# Sequence substitutions in a minibinder against a Halomonas porin

Target, a Halomonas porin: MFGQNEQASDVTSYASPHFGGFQFVGAAIAVDAQNDQDFDVYTGRLLYNEGPLNFGLGHTKIKRPGIDSLYRTSFGLGYDLGMFQLGGVYEHNNDRENSNASSDFDAWAINISADLTDKWSLSAGYAENDKNLDLDNDVVVGSVRHHFNKKVYAFLEAARYDRTDNNVSGGLNVSF

Starting minibinder, 67 residues: EEEEEETTLSIYVDNTGNLYIEIDTPFGTIVIIIDKDGNIKVYDGDDPNLPLYVRYRPQMQRFQRFQ

The predicted pose of the binder on its target:
């Protein structure tokens, strides 16, 4: 079950009016079920959408009891070429326990998709991180999507990782 | 009119028998993984123990929607 009865006890959020293709979104969230803190999460994003171009900048701070806060800075970029859509994201994570910068890491991904018909699309992507763990550091993914409408699609995906066996998955995606 | 931010829900299974429920909200991403034995784990979207593409999949979808 999603959430295990954990719920935000207070949420303060703001979404600016759109201004010249930009919008700012921010939130502060308190998760009282686990900690007696003021706010546990602070997030802000600057979004841009104009013509074929979209991008976003984000910064999030997560307070954690007994250890240093986690900071995440992210950047995403998308460009619509009509039949093809390009996308990329970059993320820097400051996840320092005991002020040790060696646990910080970067991650990024790129993706291209193609609208073959009104109902079918293909995508291919590559993602990589430099986190030094016994985990995969890169992956190539391909997927086929069937769009029932603008909000719902089914998909089948195959992923090839650098360390673990290939993965195949299928499911549904719904937007609200 | 201020509902410019979107939430997406993805539900999928993979060939290892895991069921994934990804919820991407304006405030962050939550991933729920239910293994073949019925054990449930909940992750935040930045958890390094998540499969790499699962972690970045919601962000790539946002930029494909032209919003």
């Amino acid at each position: 079950m999603f959430g295990q009865n954990e719920q935000a006890s207070d949420v303060t959020s703001y979404a600016s009016p759109h201004f010249g293709g930009f919008q700012f979104v921010g939130a502060a969230i308190a998760v009282d079920a686990q900690n007696d803190q003021d706010f546990d999460v602070y997030t802000g994003r600057l979004l841009y959408n104009e013509g074929p171009l979209n991008f976003g900048l984000g910064h999030t701070k997560i307070k954690r009891p007994g250890i240093d806060s986690l900071y995440r800075t992210s950047f995403g970029l998308g460009y619509d070429l009509g039949m093809f859509q390009l996308g990329g994201v970059y993320e820097h994570n400051n996840d320092r326990e005991n002020s040790n910068a060696s646990s910080d890491f970067d991650a990024w991904a790129i993706n291209i998709s193609a609208d073959l018909t009104d109902k079918w699309s293909l995508s291919a992507g590559y993602a990589e991180n430099d986190k030094n763990l016994d985990l995969d550091n890169d992956v190539v993914v391909g997927s086929v999507r069937h769009h029932f409408n603008k909000k719902v699609y089914a998909f089948l995906e195959a992923a090839r990782y650098d360390r673990t066996d290939n993965n195949v998955s299928g499911g549904l995606n719904v937007s609200f | 009119e201020e509902e410019e931010e979107e939430t997406t829900l993805s539900i999928y299974v993979d060939n290892t028998g895991n069921l994934y429920i990804e919820i991407d909200t304006p405030f962050g991403t939550i991933v729920i993984i239910i293994d073949k034995d019925g054990n449930i784990k909940v992750y935040d979207g930045d958890d390094p123990n998540l499969p790499l593409y699962v972690r970045y999949r919601p962000q790539m979808q946002r930029f494909q929607r032209f919003q």

The site lies mostly on the porin's β-strands. Binder residues 7 to 15 pair backbone to backbone with the target strand running from V168 to F176. A binder helix lies across the neighboring strands, meeting nonpolar target residues such as V89, A127 and V141 and charged ones such as E91 and E157.

All structures and binding outcomes here come from computation, with none measured. The starting sequence is the first working design, and each trial is made on the working design and compared with it.

## Trial 1: L9R + I11V

L9R + I11V is predicted to be deleterious. Both positions keep their backbone hydrogen bonds, to target V174 and L172, and R9 adds contact with target F176. These contacts do not explain the decline.

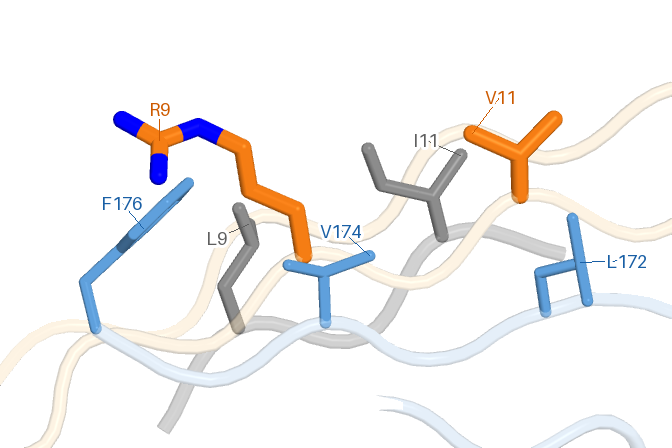
L9R + I11V beside target L172, V174 and F176, with old side chains gray, new ones orange and target residues blue. Only one of the repeated predictions is pictured each time, with dashes for its possible hydrogen bonds; the text follows the consensus of the predictions, so the two can differ.

## Trial 2: I40W + R57I

With I40W + R57I, predicted affinity decreases. Position 40 makes no lasting target contact either way. R57 lies against target F155 and forms a salt bridge with target E157, and isoleucine does neither. Losing the charge pair may matter, though a bulky W40 could also disturb the binder's fold.

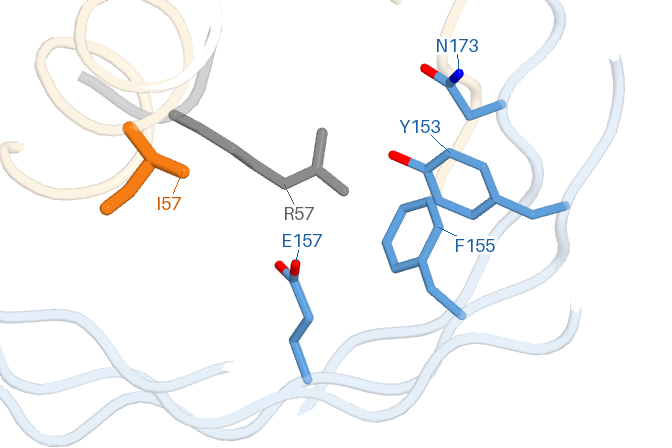
R57I near target Y153, F155 and E157.

## Trial 3: I11M + L52P

Predicted affinity falls with I11M + L52P. M11 preserves the strand pairing. Proline trades leucine's contacts with target A127, D138 and V139 for target Y161, and the binder repositions. Proline lacks a backbone NH and restricts helix geometry, which may contribute.

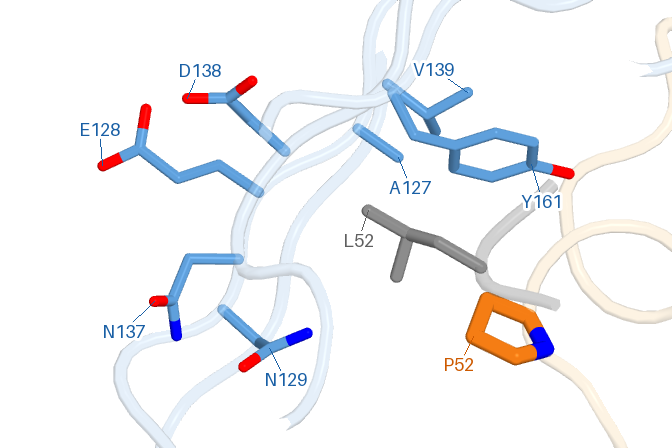
L52P near target A127, D138, V139 and Y161.

## Trial 4: Y53L + F63Y

Y53L + F63Y is predicted to be beneficial, and both substitutions enter the working design. L53 leaves target V139, keeps V141 and gains a backbone hydrogen bond to target Y161. Y63 retains phenylalanine's contacts and adds target G56. Glycines leave room on a sheet, which may suit a flat ring, but neither substitution is tested alone.

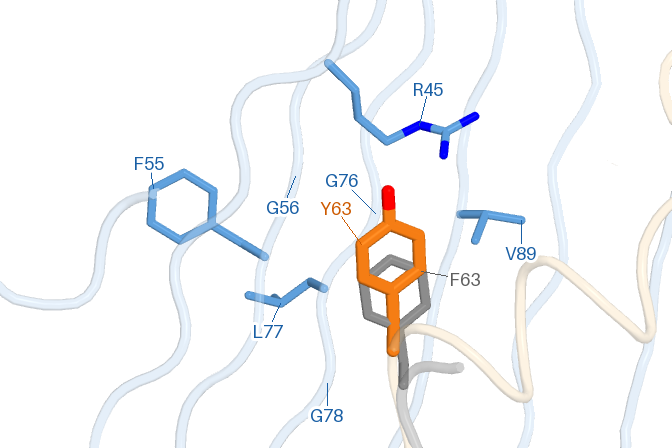
F63Y with target F55, G56, G76, L77 and V89.

## Trial 5: E1D + E3V

E1D + E3V is predicted to be neutral. Neither position in the binder's acidic tail holds on to the target before or after, consistent with little change. The working design stays as it is.

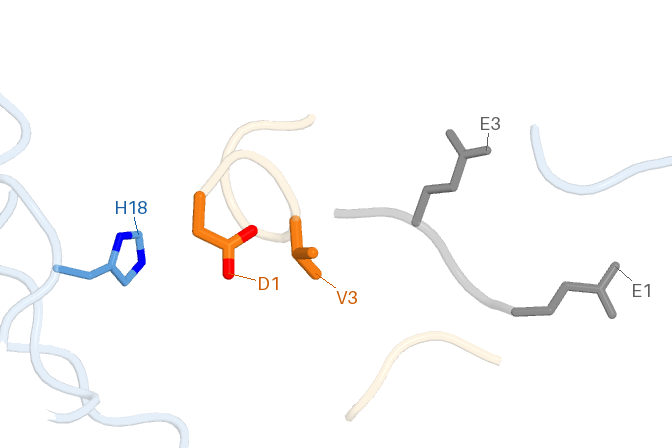
E1D + E3V near target H18, with the old binder overlaid on the new pose.

## Trial 6: E4F + P51E

Predicted affinity decreases sharply with E4F + P51E. Position 4 exchanges a hydrogen bond to target H18 for contact with target A15, while position 51 loses its faint touch on target Y161. The binder moves, and its L52 leaves target A127. Removing a rigid proline just before the helix may contribute.

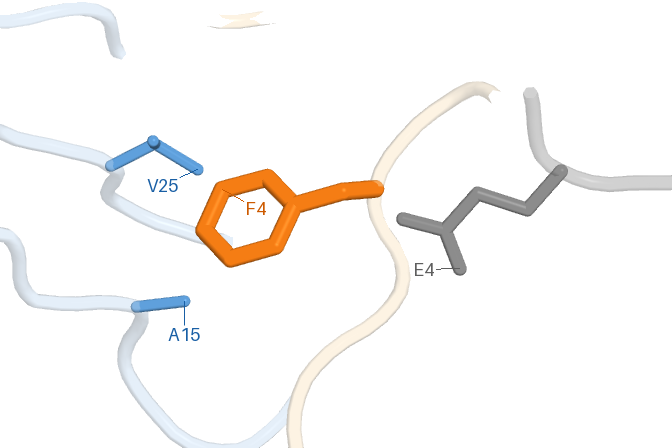
E4F near target A15 and V25, with the old binder overlaid on the new pose.

## Trial 7: L52P + L53Y

L52P + L53Y is predicted to be strongly deleterious. P52 only grazes target D136 and Y161, and the restored Y53 rests against target Y161 rather than V141. Both positions thus give up their target valines as the binder shifts, plausibly loosening this end of the helix.

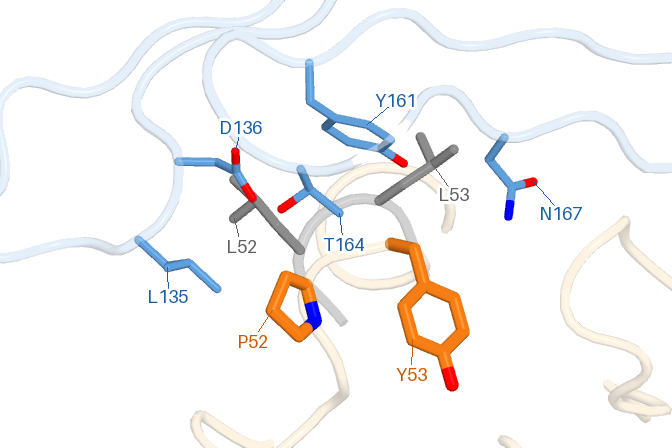
L52P + L53Y near target D136 and Y161, with the old binder overlaid on the new pose.

## Trial 8: L9R + L52D

L9R + L52D brings a large decrease in predicted affinity. R9 keeps leucine's contacts. D52 abandons target A127, D138 and V139 for L135 and a hydrogen bond to the backbone of target D136. This puts like charges close together, which may help explain why the binder settles differently.

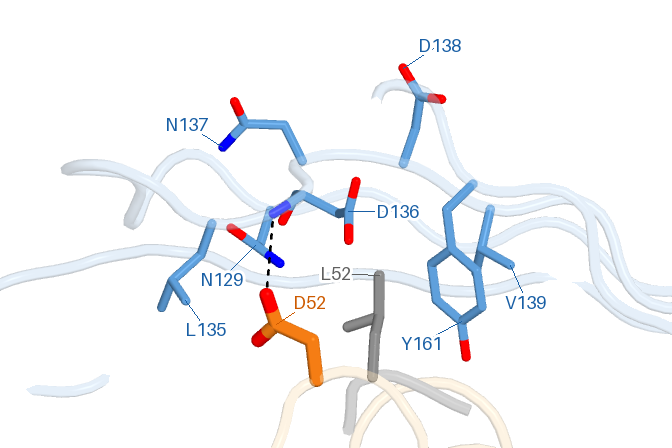
L52D with target L135, D136, D138 and V139.

## Trial 9: L52M + Q59L

The pair L52M + Q59L is predicted to be deleterious. L59 sits more fully against target V89 and E91 than glutamine does, but M52 retains only target A127. Binder Q64 also loses target Q85 and L86. The losses may outweigh the gain.

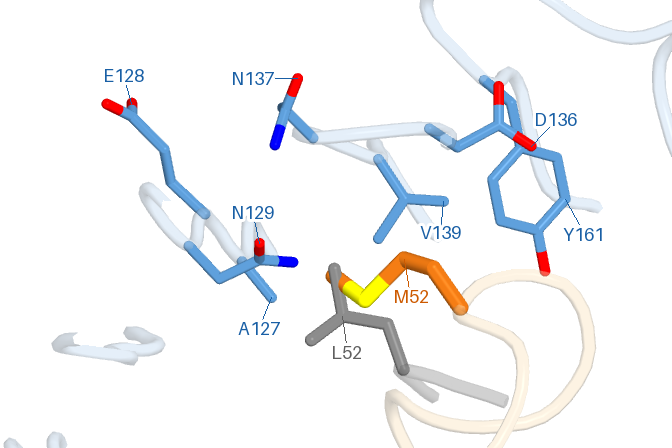
L52M near target A127, V139 and Y161.

## Trial 10: Q59L + F66L

Predicted affinity increases with Q59L + F66L, and both are carried forward. Where glutamine skims target V89 and E91, L59 nestles against them and reaches target A107 and W108. Position 66 moves from a patch including target G78, Y79 and D80 to target R45, G56, S74, F75 and G76.

The binder reseats, with its E5 forming a salt bridge to target R45 and its F27 reaching target I29 and V41. The leucines may fit these small-residue surfaces well, but their individual shares are unknown.

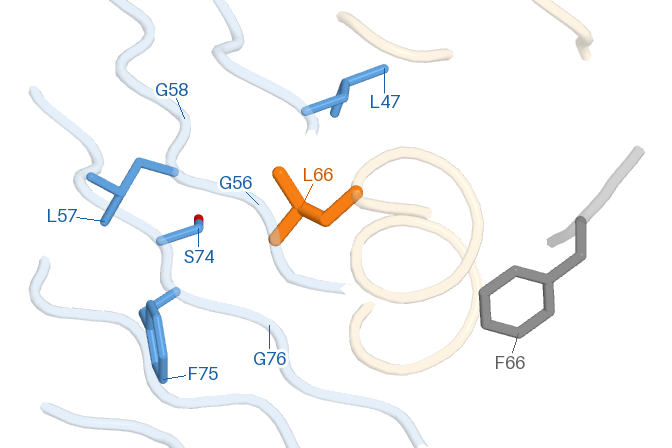
F66L with target G56, S74, F75 and G76, with the old binder overlaid on the new pose.

## Trial 11: N15D + L52M

N15D + L52M leaves predicted affinity essentially unchanged and is not adopted. D15 loses a hydrogen bond to target N167 but stays paired with target V168. In the reseated binder, L52 touches target D136 through V139 and Y161. Methionine keeps these and adds target A127 through N129, so gains and losses may cancel.

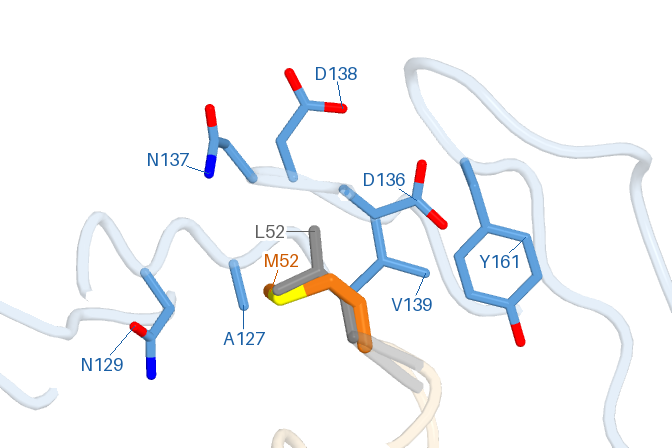
L52M with target A127, N129, D136, V139 and Y161.

## Trial 12: E1D + D14E

E1D + D14E is predicted to be highly deleterious. Position 1 remains unengaged. D14 hydrogen-bonds to target N167 and touches target S169, whereas the longer glutamate merely brushes them. Binder N15 loses its own bond to N167 as well. The charge is unchanged, so side-chain length may matter here.

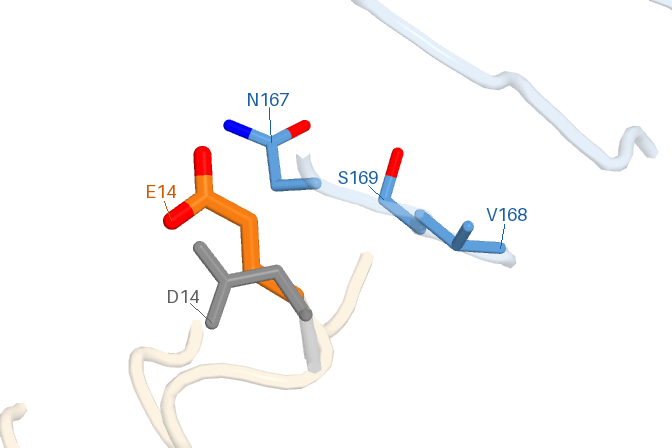
D14E beside target N167, V168 and S169.

## Trial 13: E5D + D14S

Predicted affinity drops with E5D + D14S. The shorter D5 loses the salt bridge to target R45, and both S14 and binder N15 lack their hydrogen bonds to target N167. With glutamate and serine both missing that bond, aspartate appears to have suitable geometry at position 14.

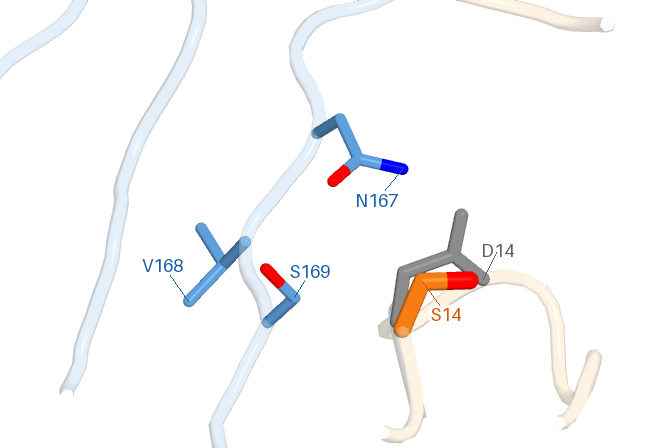
D14S beside target N167, V168 and S169.

## Trial 14: D46M + Y63K

For D46M + Y63K, predicted affinity decreases. M46 touches target R72 and bonds to it through the backbone, but cannot replace aspartate's salt bridge. K63 loses tyrosine's contacts with target G87, G88 and V89, a surface offering lysine no countercharge. The binder shifts, and either loss could be responsible.

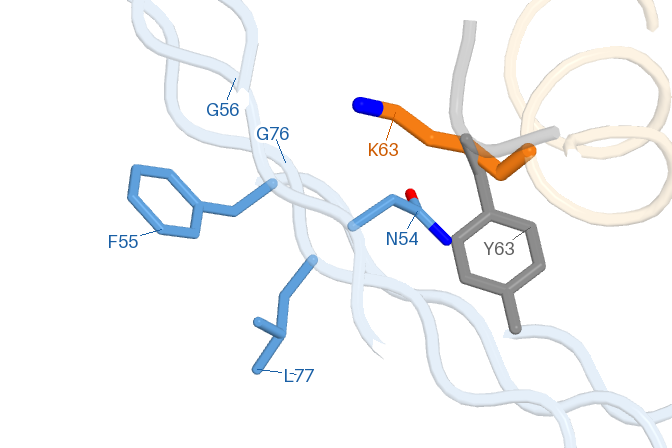
Y63K near target F55, G56, G76 and L77, with the old binder overlaid on the new pose.

## Trial 15: E5R + D46L

A steep decrease in affinity is predicted for E5R + D46L. The salt bridges to target R45 and R72 both disappear, and the binder moves. L46 lies against target L70 and R72, while R5 scarcely reaches target F176. These target arginines seem better served by acidic partners.

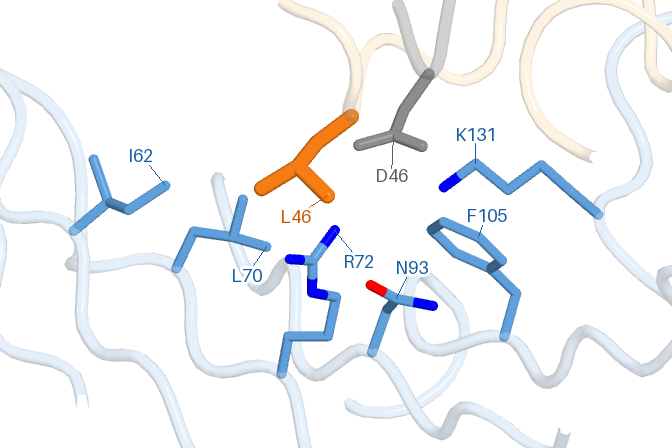
D46L with target L70, R72 and F105.

## Trial 16: L52R + Q67N

L52R + Q67N is predicted to be deleterious. R52 leaves leucine's patch to hydrogen-bond with target T164, and binder L53 loses target V141 and A159 as the pose changes. N67 trades a backbone bond to target N49 for a hydrogen bond to target N54. The new polar contacts may not repay the lost packing.

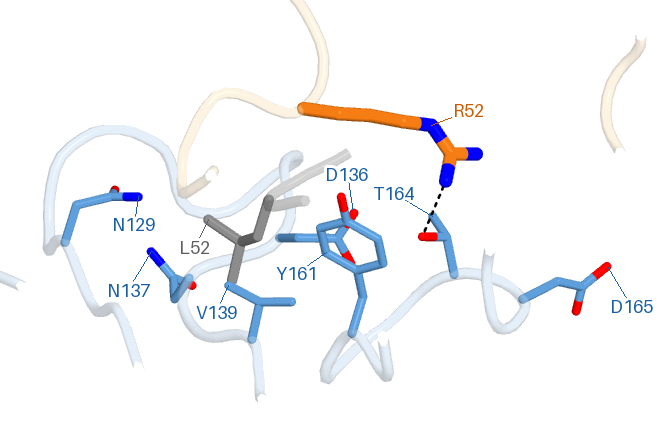
L52R near target D136, V139, Y161 and T164.

## The resulting design

The best design overall carries Y53L + Q59L + F63Y + F66L. Its predicted affinity is far higher than the starting design's, and its interface is modelled with confidence.

Final sequence: EEEEEETTLSIYVDNTGNLYIEIDTPFGTIVIIIDKDGNIKVYDGDDPNLPLLVRYRPLMQRYQRLQ

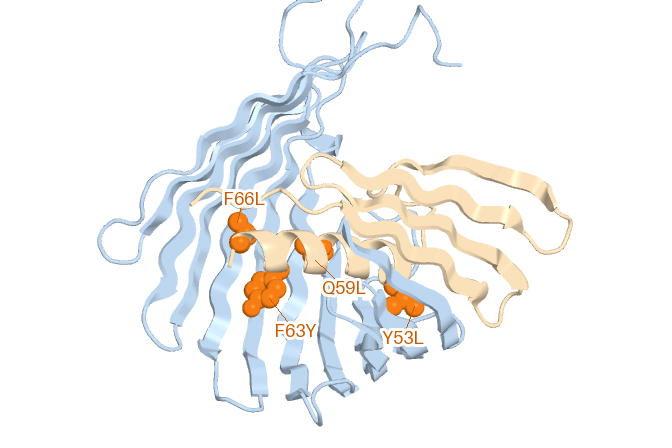
The whole complex, with the target pale blue, the binder pale orange and side chains that differ from the start as orange spheres.

## What this target wants from a binder

Because substitutions came in pairs, preferences at single positions are inferences. The predictions favor a binder strand paired with target V168 to F176, with a short acidic D14 at target N167.

Along the helix, they favor leucine at binder positions 52, 53, 59 and 66, with tyrosine at 63, covering a surface rich in target glycine, alanine and valine. Methionine at 52 may be tolerated, depending on its partner substitution and the pose. They also favor complementary charges: binder E5 with target R45, D46 with target R72, and R57 with target E157.

The predictions argue against proline or charge at binder position 52, lysine at 63, arginine at 9, a longer or shorter side chain at 14, and removal of those salt bridges. Binder positions 1 and 3 appear to matter little.